# Shaping a minibinder for a retron-type reverse transcriptase

The target is a retron-type reverse transcriptase from Eubacteriales, and the sequence used here may represent just one domain. Its binding site combines a helical surface with a neighbouring stretch near the C-terminus. The binder is a 77-residue miniprotein with three helices.

Target sequence: MVKAKTSGKKYRMKIKELKKWLKGRLMKPIRETMEILNRKLSGHYRYYGVTYNIPMLIKYHYHATKLLYGMMNRRSQKRSYNWEGFREMLKYYPLAYPKRYVNLYE

Starting binder: QRNLSFDELLKAFTRALRRAARRARRRGSSGGSSSSSILVEALQAGIEELDSLDVPDDNLMEVDFIKRFAEAVIRNQ

Here is the predicted structure of the unmutated complex.
Amino acid sequence: MVKAKTSGKKYRMKIKELKKWLKGRLMKPIRETMEILNRKLSGHYRYYGVTYNIPMLIKYHYHATKLLYGMMNRRSQKRSYNWEGFREMLKYYPLAYPKRYVNLYE
Amino acid sequence: QRNLSFDELLKAFTRALRRAARRARRRGSSGGSSSSSILVEALQAGIEELDSLDVPDDNLMEVDFIKRFAEAVIRNQ
């Protein structure tokens, strides 16, 4: 009971913290924002990255991406910014994925 | 069939992943499978589950998102 409830609260808190941080990046250089975001993602994967938590890592990655897209939309004053433009930006500044999960028994 | 939310897609992926991991562990206990090979098999089953869904075009981005993440984990094993 306590572990499952605590995990859900920690996840929501990390998403809330990320959203707040992204709001503060609205007028900052995108290169720097992506460098810092990728450090946050990589740290999250290392801390929570066990085999049984892959779906939760996917969920976090998706929500982080959606928050970034929302920030990029607010940054653009043109109504033409869309998912295709966002994907082009991600080609230039790729999001981090987990580099390695090591089972200690292997 | 209606649009599936990201959470519904992830739930389907997770269910398939866990089912395949259980099957692989049972085989591995007699054949010496590694935890890495069990994870790869489970992730592939999750990807196959998503590919089997007849989702509207509006869901293709969410499906691709899950698949790309799972594929990255597989590559890094």

Nothing here rests on measurement: every structure and every effect on binding is a computed prediction.

In the starting model, binder helix 1 lays F6, L10, F13 and T14 along the target helix bearing P55, I58, K59 and Y62. Helix 2 reaches target T51 and N103. On helix 3, binder F65 meets target H61, Y62 and T65, while binder F69 sits among target Y45, L57, I58, H61, Y97 and P98. The end of that helix follows the target's Y97 to K99 loop.

Each design is made from the parent sequence, meaning the best one so far, and is compared with it. Mutations always refer to the binder.

## Helices 1 and 3 against the target's helical face

The first design combines E62->H and F69->A, and predicted binding is essentially unchanged. Histidine rests against target Y62, as the glutamate does. Alanine keeps only target I58 from the phenylalanine's broad pocket, and binder N76 loses its hydrogen bond to the backbone of target P98. The contacts do not explain why removing so much packing costs so little, and the two mutations could offset each other. Neither is kept.

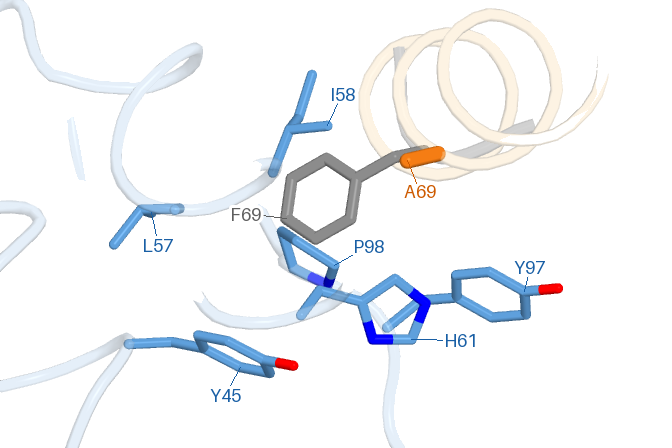
F69->A beside target Y45, L57, I58, H61, Y97 and P98, with the old side chain gray, the new one orange and target residues blue. In every panel, a dashed line is a polar contact in that particular model; the description keeps to bonds found in a majority of the models.

With T14->A and M61->D, the binder is predicted to bind more tightly. Alanine preserves the threonine's contact with target P55, and a small nonpolar group may suit the proline ring better. Position 61 gives up methionine's contact with target W83, and the aspartate just grazes target R87. Its negative charge could ease the repulsion between that arginine and binder R68. Either mutation may be responsible, and both enter the parent sequence.

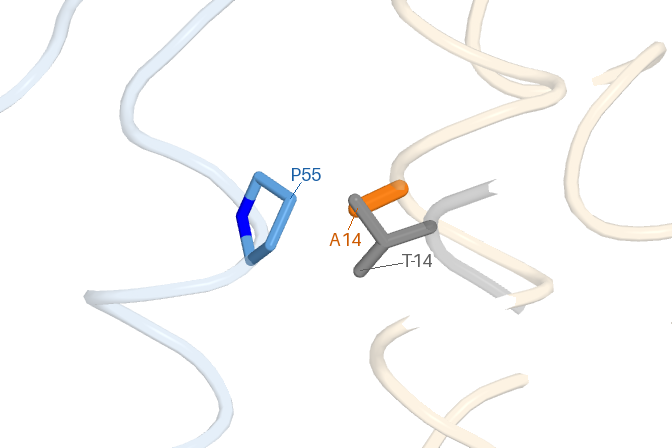
T14->A next to target P55.

Pairing R18->M with F69->H reduces predicted binding. The arginine's hydrogen bond to the backbone of target Y52 disappears, and methionine finds no lasting partner. Histidine retains target I58 and P98 and hydrogen-bonds to target H61 and Y101, but loses target Y45, L57 and Y97. Binder V73 shifts from target P98 to Y101, and binder N76 loses its bond to the P98 backbone. New hydrogen bonds need not repay the cost of burying a polar group, although the lost arginine could equally explain the result. The parent sequence stays.

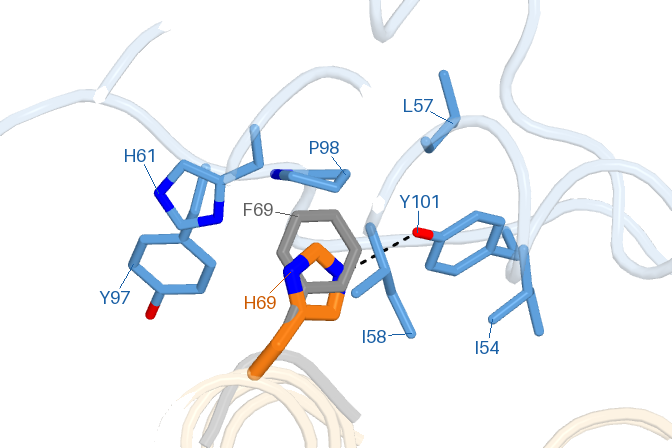
F69->H among target I54, L57, I58, H61, Y97, P98 and Y101.

The design carrying R25->Y and I66->M comes out behind in the prediction and is dropped. At position 25, a faint contact with target E106 gives way to tyrosine lying against target Y105. At position 66, isoleucine's firm contact with target I58 becomes marginal. The branched isoleucine may fit there better than flexible methionine, but the pair does not isolate that effect.

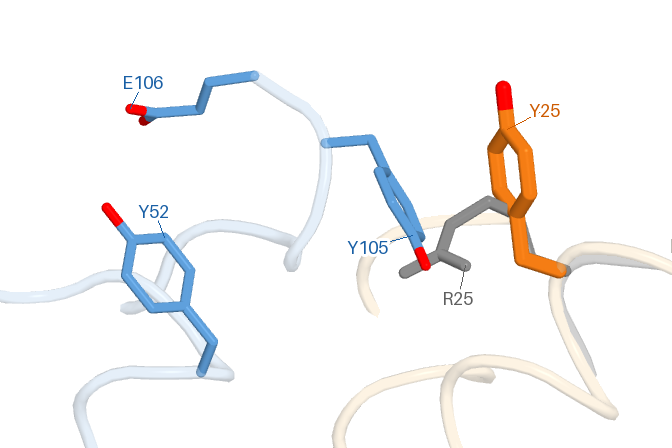
R25->Y near target Y52, Y105 and E106.

On its own, A14->L is predicted to destabilize the complex greatly. Leucine still touches target P55, but binder L10 loses that proline, binder I66 loses target I58, and binder F69 loses target Y45. A new hydrogen bond from binder R25 to target Y105 does not compensate. Position 14 probably has little room, so a bulky side chain props the surrounding surfaces apart. Alanine remains.

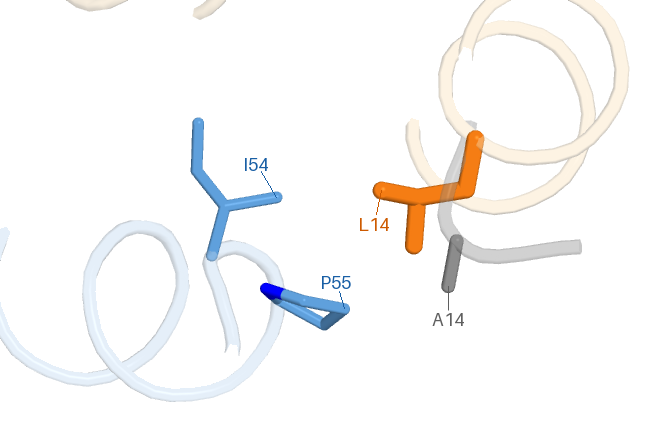
A14->L beside target I54 and P55.

## Helix 2 and the surface around target I58

When A42->S accompanies I66->R, predicted binding is sharply reduced. In the parent sequence, binder A42 skims target T51 and binder I66 rests on target I58. The variant cannot be placed reliably on the target, so its contacts are unknown. Forcing a charged arginine against a hydrophobic side chain is a plausible cause, though the serine may contribute. Both are discarded.

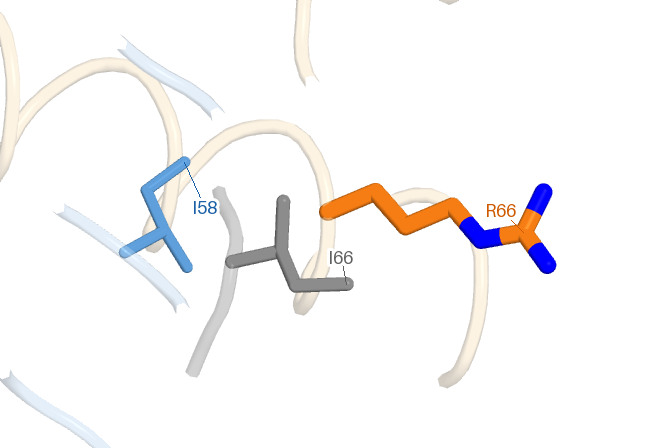
I66->R beside target I58, with the variant overlaid on the parent's pose.

A design with F6->K and L39->N is predicted to bind far more weakly. Lysine does not maintain the phenylalanine's contact with target Y62. Asparagine loses the leucine's contact with target T51 and only brushes target Y101 and V102, with the binder now docked differently. Both mutations replace hydrophobic surface with groups that favor water, so either could loosen the original arrangement. Neither goes forward.

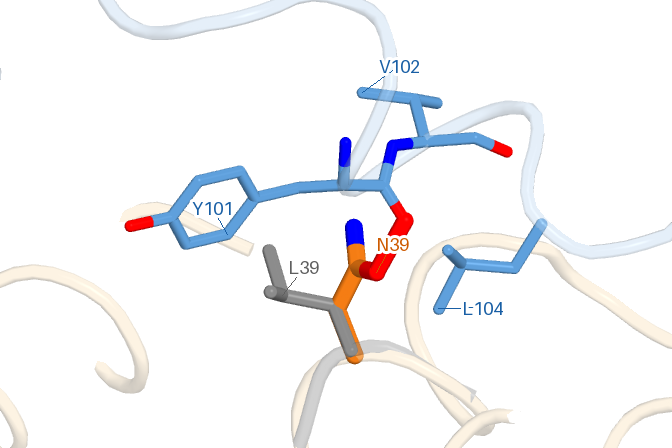
L39->N near target Y101, V102 and L104, with the parent binder overlaid on the variant's pose.

The single mutation L10->M comes out behind in the prediction. Methionine meets the same target residues as leucine, P55, I58 and K59, and binder F6 even gains a contact with target K59. These contacts do not account for the loss. Leucine may fit more snugly or give up less freedom of motion on binding, and it is retained.

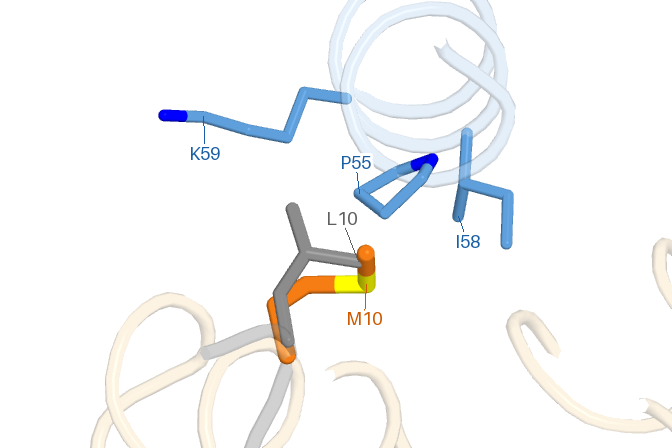
L10->M against target P55, I58 and K59.

F13->E is predicted to destabilize the complex severely. The phenylalanine covers target I58, whereas the glutamate variant has no dependable docking arrangement. A carboxylate at this spot would probably have to shed water with no polar partner to replace it. Because this mutation is made alone, the loss belongs to position 13, which stays phenylalanine.

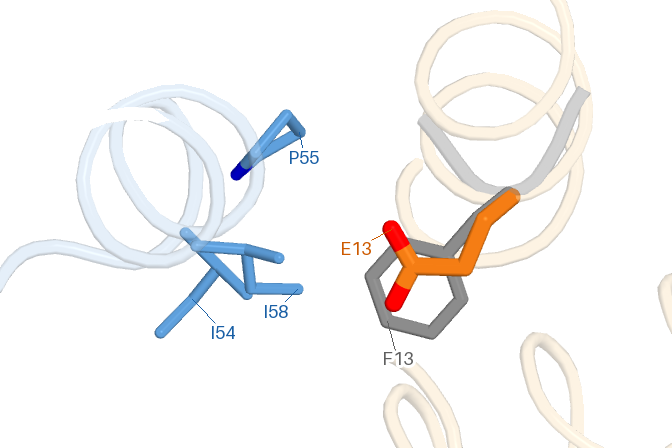
F13->E with target I54, P55 and I58.

## Around the rim of the interface

After A21->S, predicted binding is about the same. A glancing contact with target T51 is exchanged for an equally light one with target L104, and binder L17 settles against target P55. Position 21 seems peripheral enough to accept a hydroxyl without benefiting from it, and the parent sequence stands.

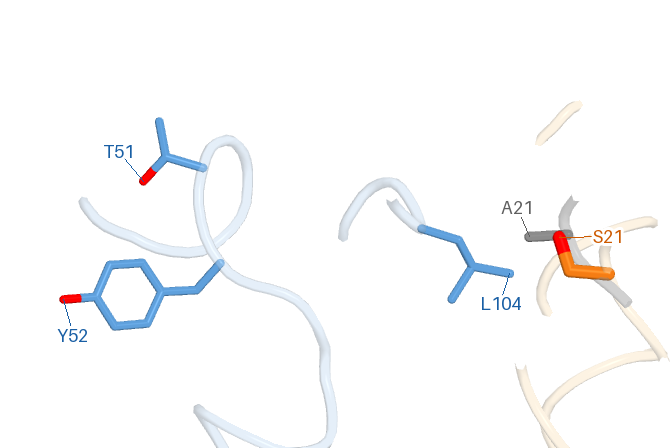
A21->S near target T51, Y52 and L104.

Together, D7->A and A42->F give a binder predicted to bind more weakly. The aspartate's slight contact with target K59 and the original alanine's with target T51 both vanish. Removing the acid may forfeit some attraction to the lysine, while the large ring may crowd the binder's own helices without engaging the target. These possibilities cannot be separated, and the design is set aside.

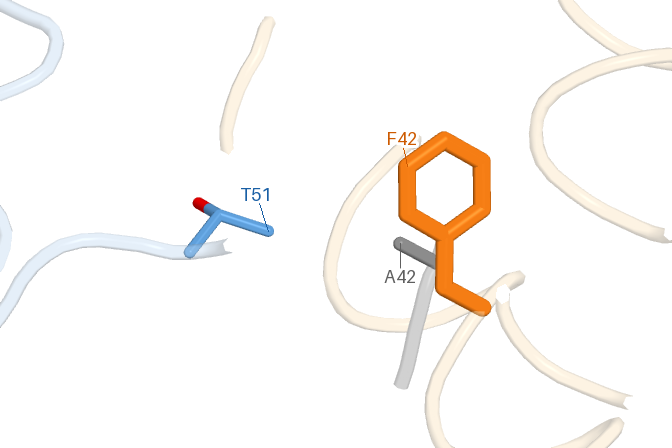
A42->F near target T51.

Predicted binding is reduced by A72->P. Alanine lies against target Y97, but proline makes no persistent contact. Further along, binder V73 moves from target P98 to Y101, and binder N76 loses both its hydrogen bond to the target P98 backbone and its contact with target K99. Proline lacks the amide hydrogen that a helix uses, so it likely distorts the end of helix 3 where it meets the target loop. Alanine is kept.

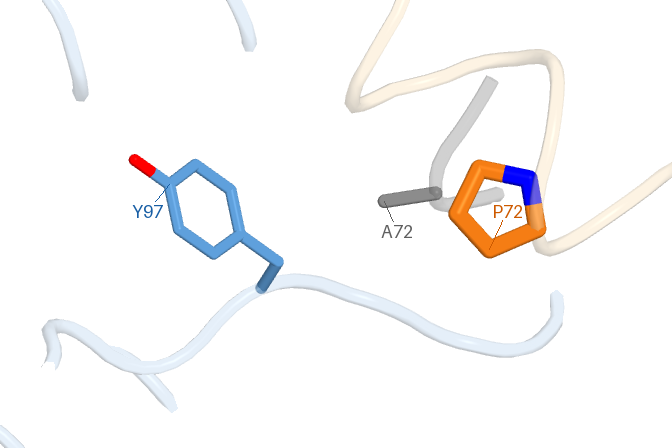
A72->P beside target Y97.

With F6->Q alone, the design comes out far behind in the prediction and is not adopted. Glutamine still reaches target Y62, yet the binder shifts, its L39 gaining target I54 and its F69 losing target Y45. An amide appears to be a poor substitute for a nonpolar ring against the tyrosine. This reading also fits the earlier design with lysine at position 6.

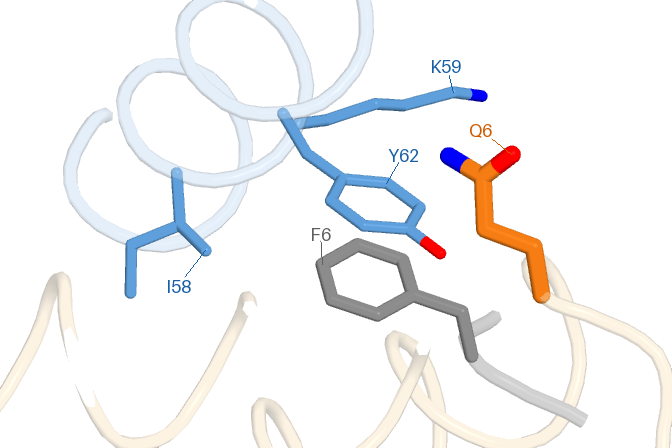
F6->Q with target I58, K59 and Y62.

E62->D is predicted to stabilize the complex. Both the parent's glutamate and the new aspartate make only fleeting contact with target Y62, so the contacts offer no explanation. The charge is conserved and the side chain is one methylene shorter, which might place the acid more comfortably at the interface edge. D62 joins A14 and D61 in the parent sequence.

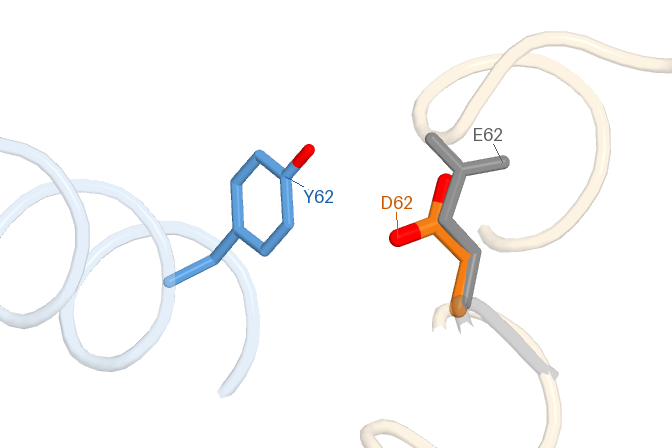
E62->D next to target Y62.

## The patches near target T51, H61 and Y105

Combining L17->Y and F65->H leaves predicted binding roughly unchanged. Where leucine only grazes target T51 and I54, tyrosine presses against both, reaches target P55 and hydrogen-bonds to the T51 backbone. Histidine keeps target Y62 and T65, but trades the phenylalanine's packing with target I58 and H61 for a hydrogen bond to H61. Binder D7 gains a salt bridge to target K59, while binder L39 loses target T51. Gains and losses may cancel, and neither mutation is kept.

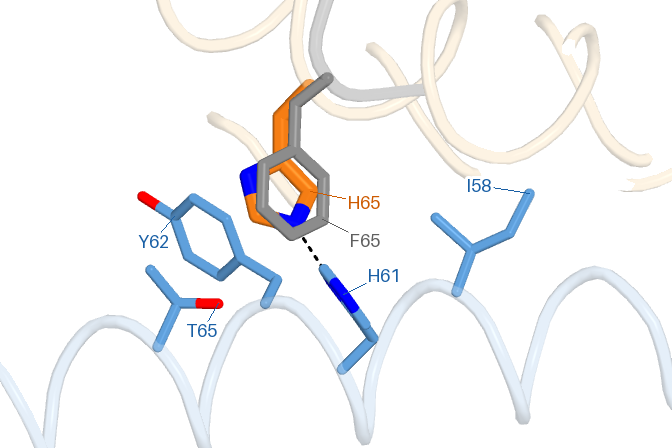
F65->H, from the design with L17->Y, among target I58, H61, Y62 and T65.

The design with A21->L and S35->P comes out level in the prediction. Leucine reaches target T51, where the current parent's alanine has no stable contact. Proline leans on target L104 in place of the serine's Y105, and binder L17 gains target P55. Extra contact along this edge seems to be worth little, so the parent sequence is unaltered.

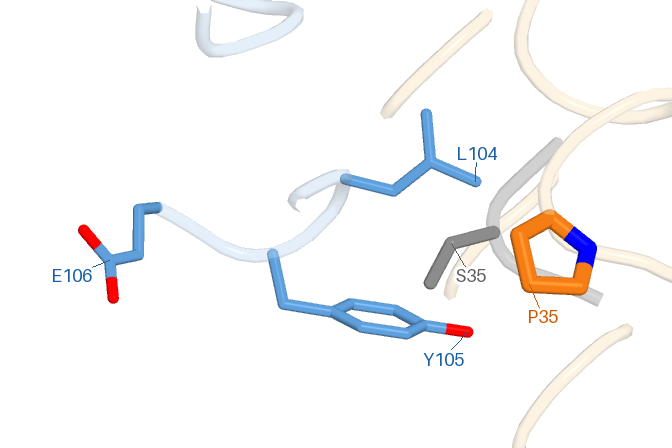
S35->P near target L104, Y105 and E106.

Made alone, F65->H is predicted to bind about as tightly as the parent sequence. Histidine loses target I58, but stays against target H61, Y62 and T65 and adds a hydrogen bond to H61. A flat ring with a polar partner can apparently stand in for phenylalanine here. The result also suggests that L17->Y adds little in the earlier pair, despite its new contacts. F65 stays.

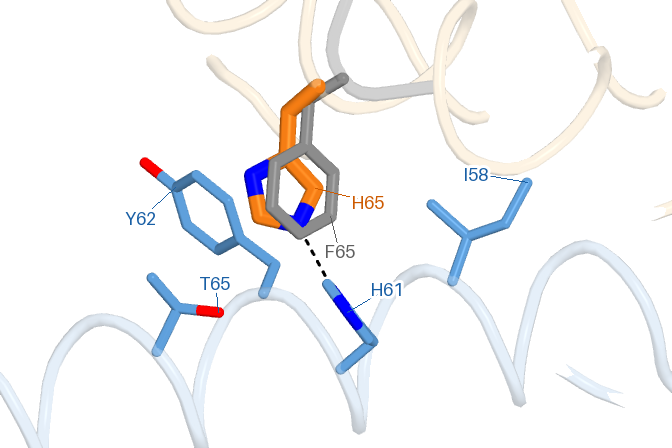
F65->H alone, with target I58, H61, Y62 and T65.

Introducing L10->W with L43->M greatly reduces predicted binding. Tryptophan keeps the leucine's partners, adds target M56 and hydrogen-bonds to the backbone of target P55. Methionine firms up a slight contact with target I54, and binder D7 forms a salt bridge with target K59. However, the binder moves, separating its F65 from target I58 and its V73 from target P98. The large indole may lever helix 3 out of place, though the methionine could share the blame. Both are rejected.

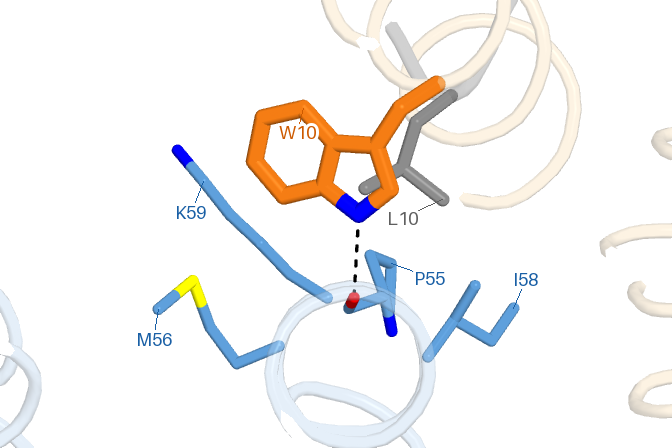
L10->W against target P55, M56, I58 and K59.

With S35->P and V40->I, predicted binding is effectively unchanged. Proline here keeps the serine's contact with target Y105, and neither valine nor isoleucine at position 40 engages the target consistently. Both designs with proline at position 35 suggest that this spot is more forgiving than position 72. The parent sequence is retained.

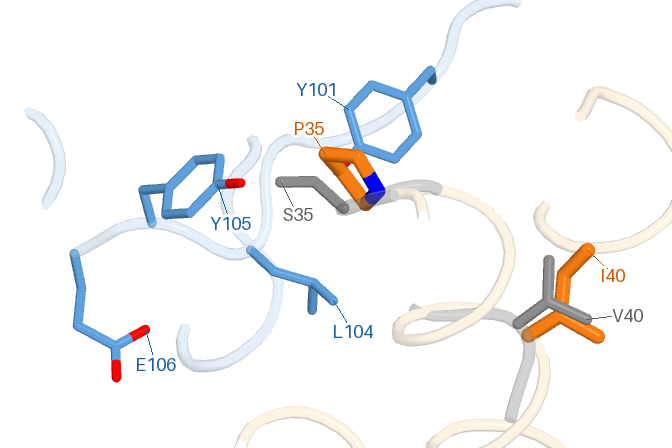
S35->P and V40->I with target Y101, L104, Y105 and E106.

## The interface as a whole

The best design carries T14->A, M61->D and E62->D. It is predicted to bind far more tightly than the starting binder, and its interface is modelled with confidence.

Final binder: QRNLSFDELLKAFARALRRAARRARRRGSSGGSSSSSILVEALQAGIEELDSLDVPDDNLDDVDFIKRFAEAVIRNQ

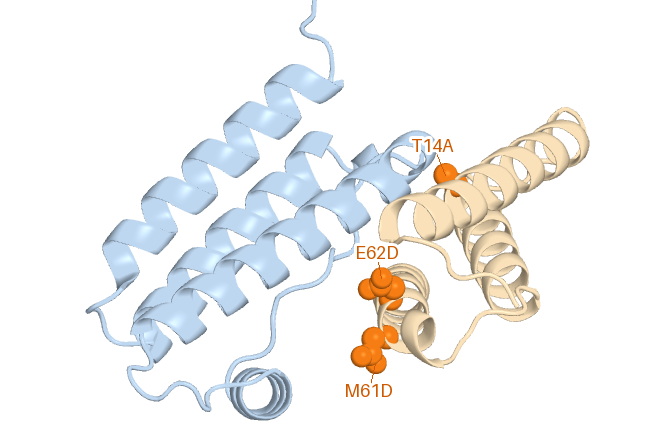
The final complex, with the target pale blue, the binder pale orange and the side chains from T14->A, M61->D and E62->D as orange spheres.

The predictions favor a closely fitted hydrophobic face over target P55, I58 and Y62. The clearest evidence is on binder helix 1, where single mutations support phenylalanine at 6 and 13, leucine at 10 and a small residue at 14. Binder I66 and L39 also look worth preserving, although they are changed only in pairs.

On binder helix 3, position 65 accepts either phenylalanine or histidine. F69 fills a broad pocket, but its importance is uncertain because one design tolerates alanine there. Aspartate is favored over glutamate at 62 and may help at 61, near target R87. An undistorted helix through binder A72 appears to hold V73 and N76 against the target loop, while binder positions 21, 35 and 40 tolerate the changes tried.

The predictions argue against polar or charged replacements on the hydrophobic face at binder positions 6 and 13, and probably 66. They also disfavor extra bulk at 14 and probably 10, and proline at 72. Added contacts count for little in these models when they come at the expense of the fit around target P55 and I58.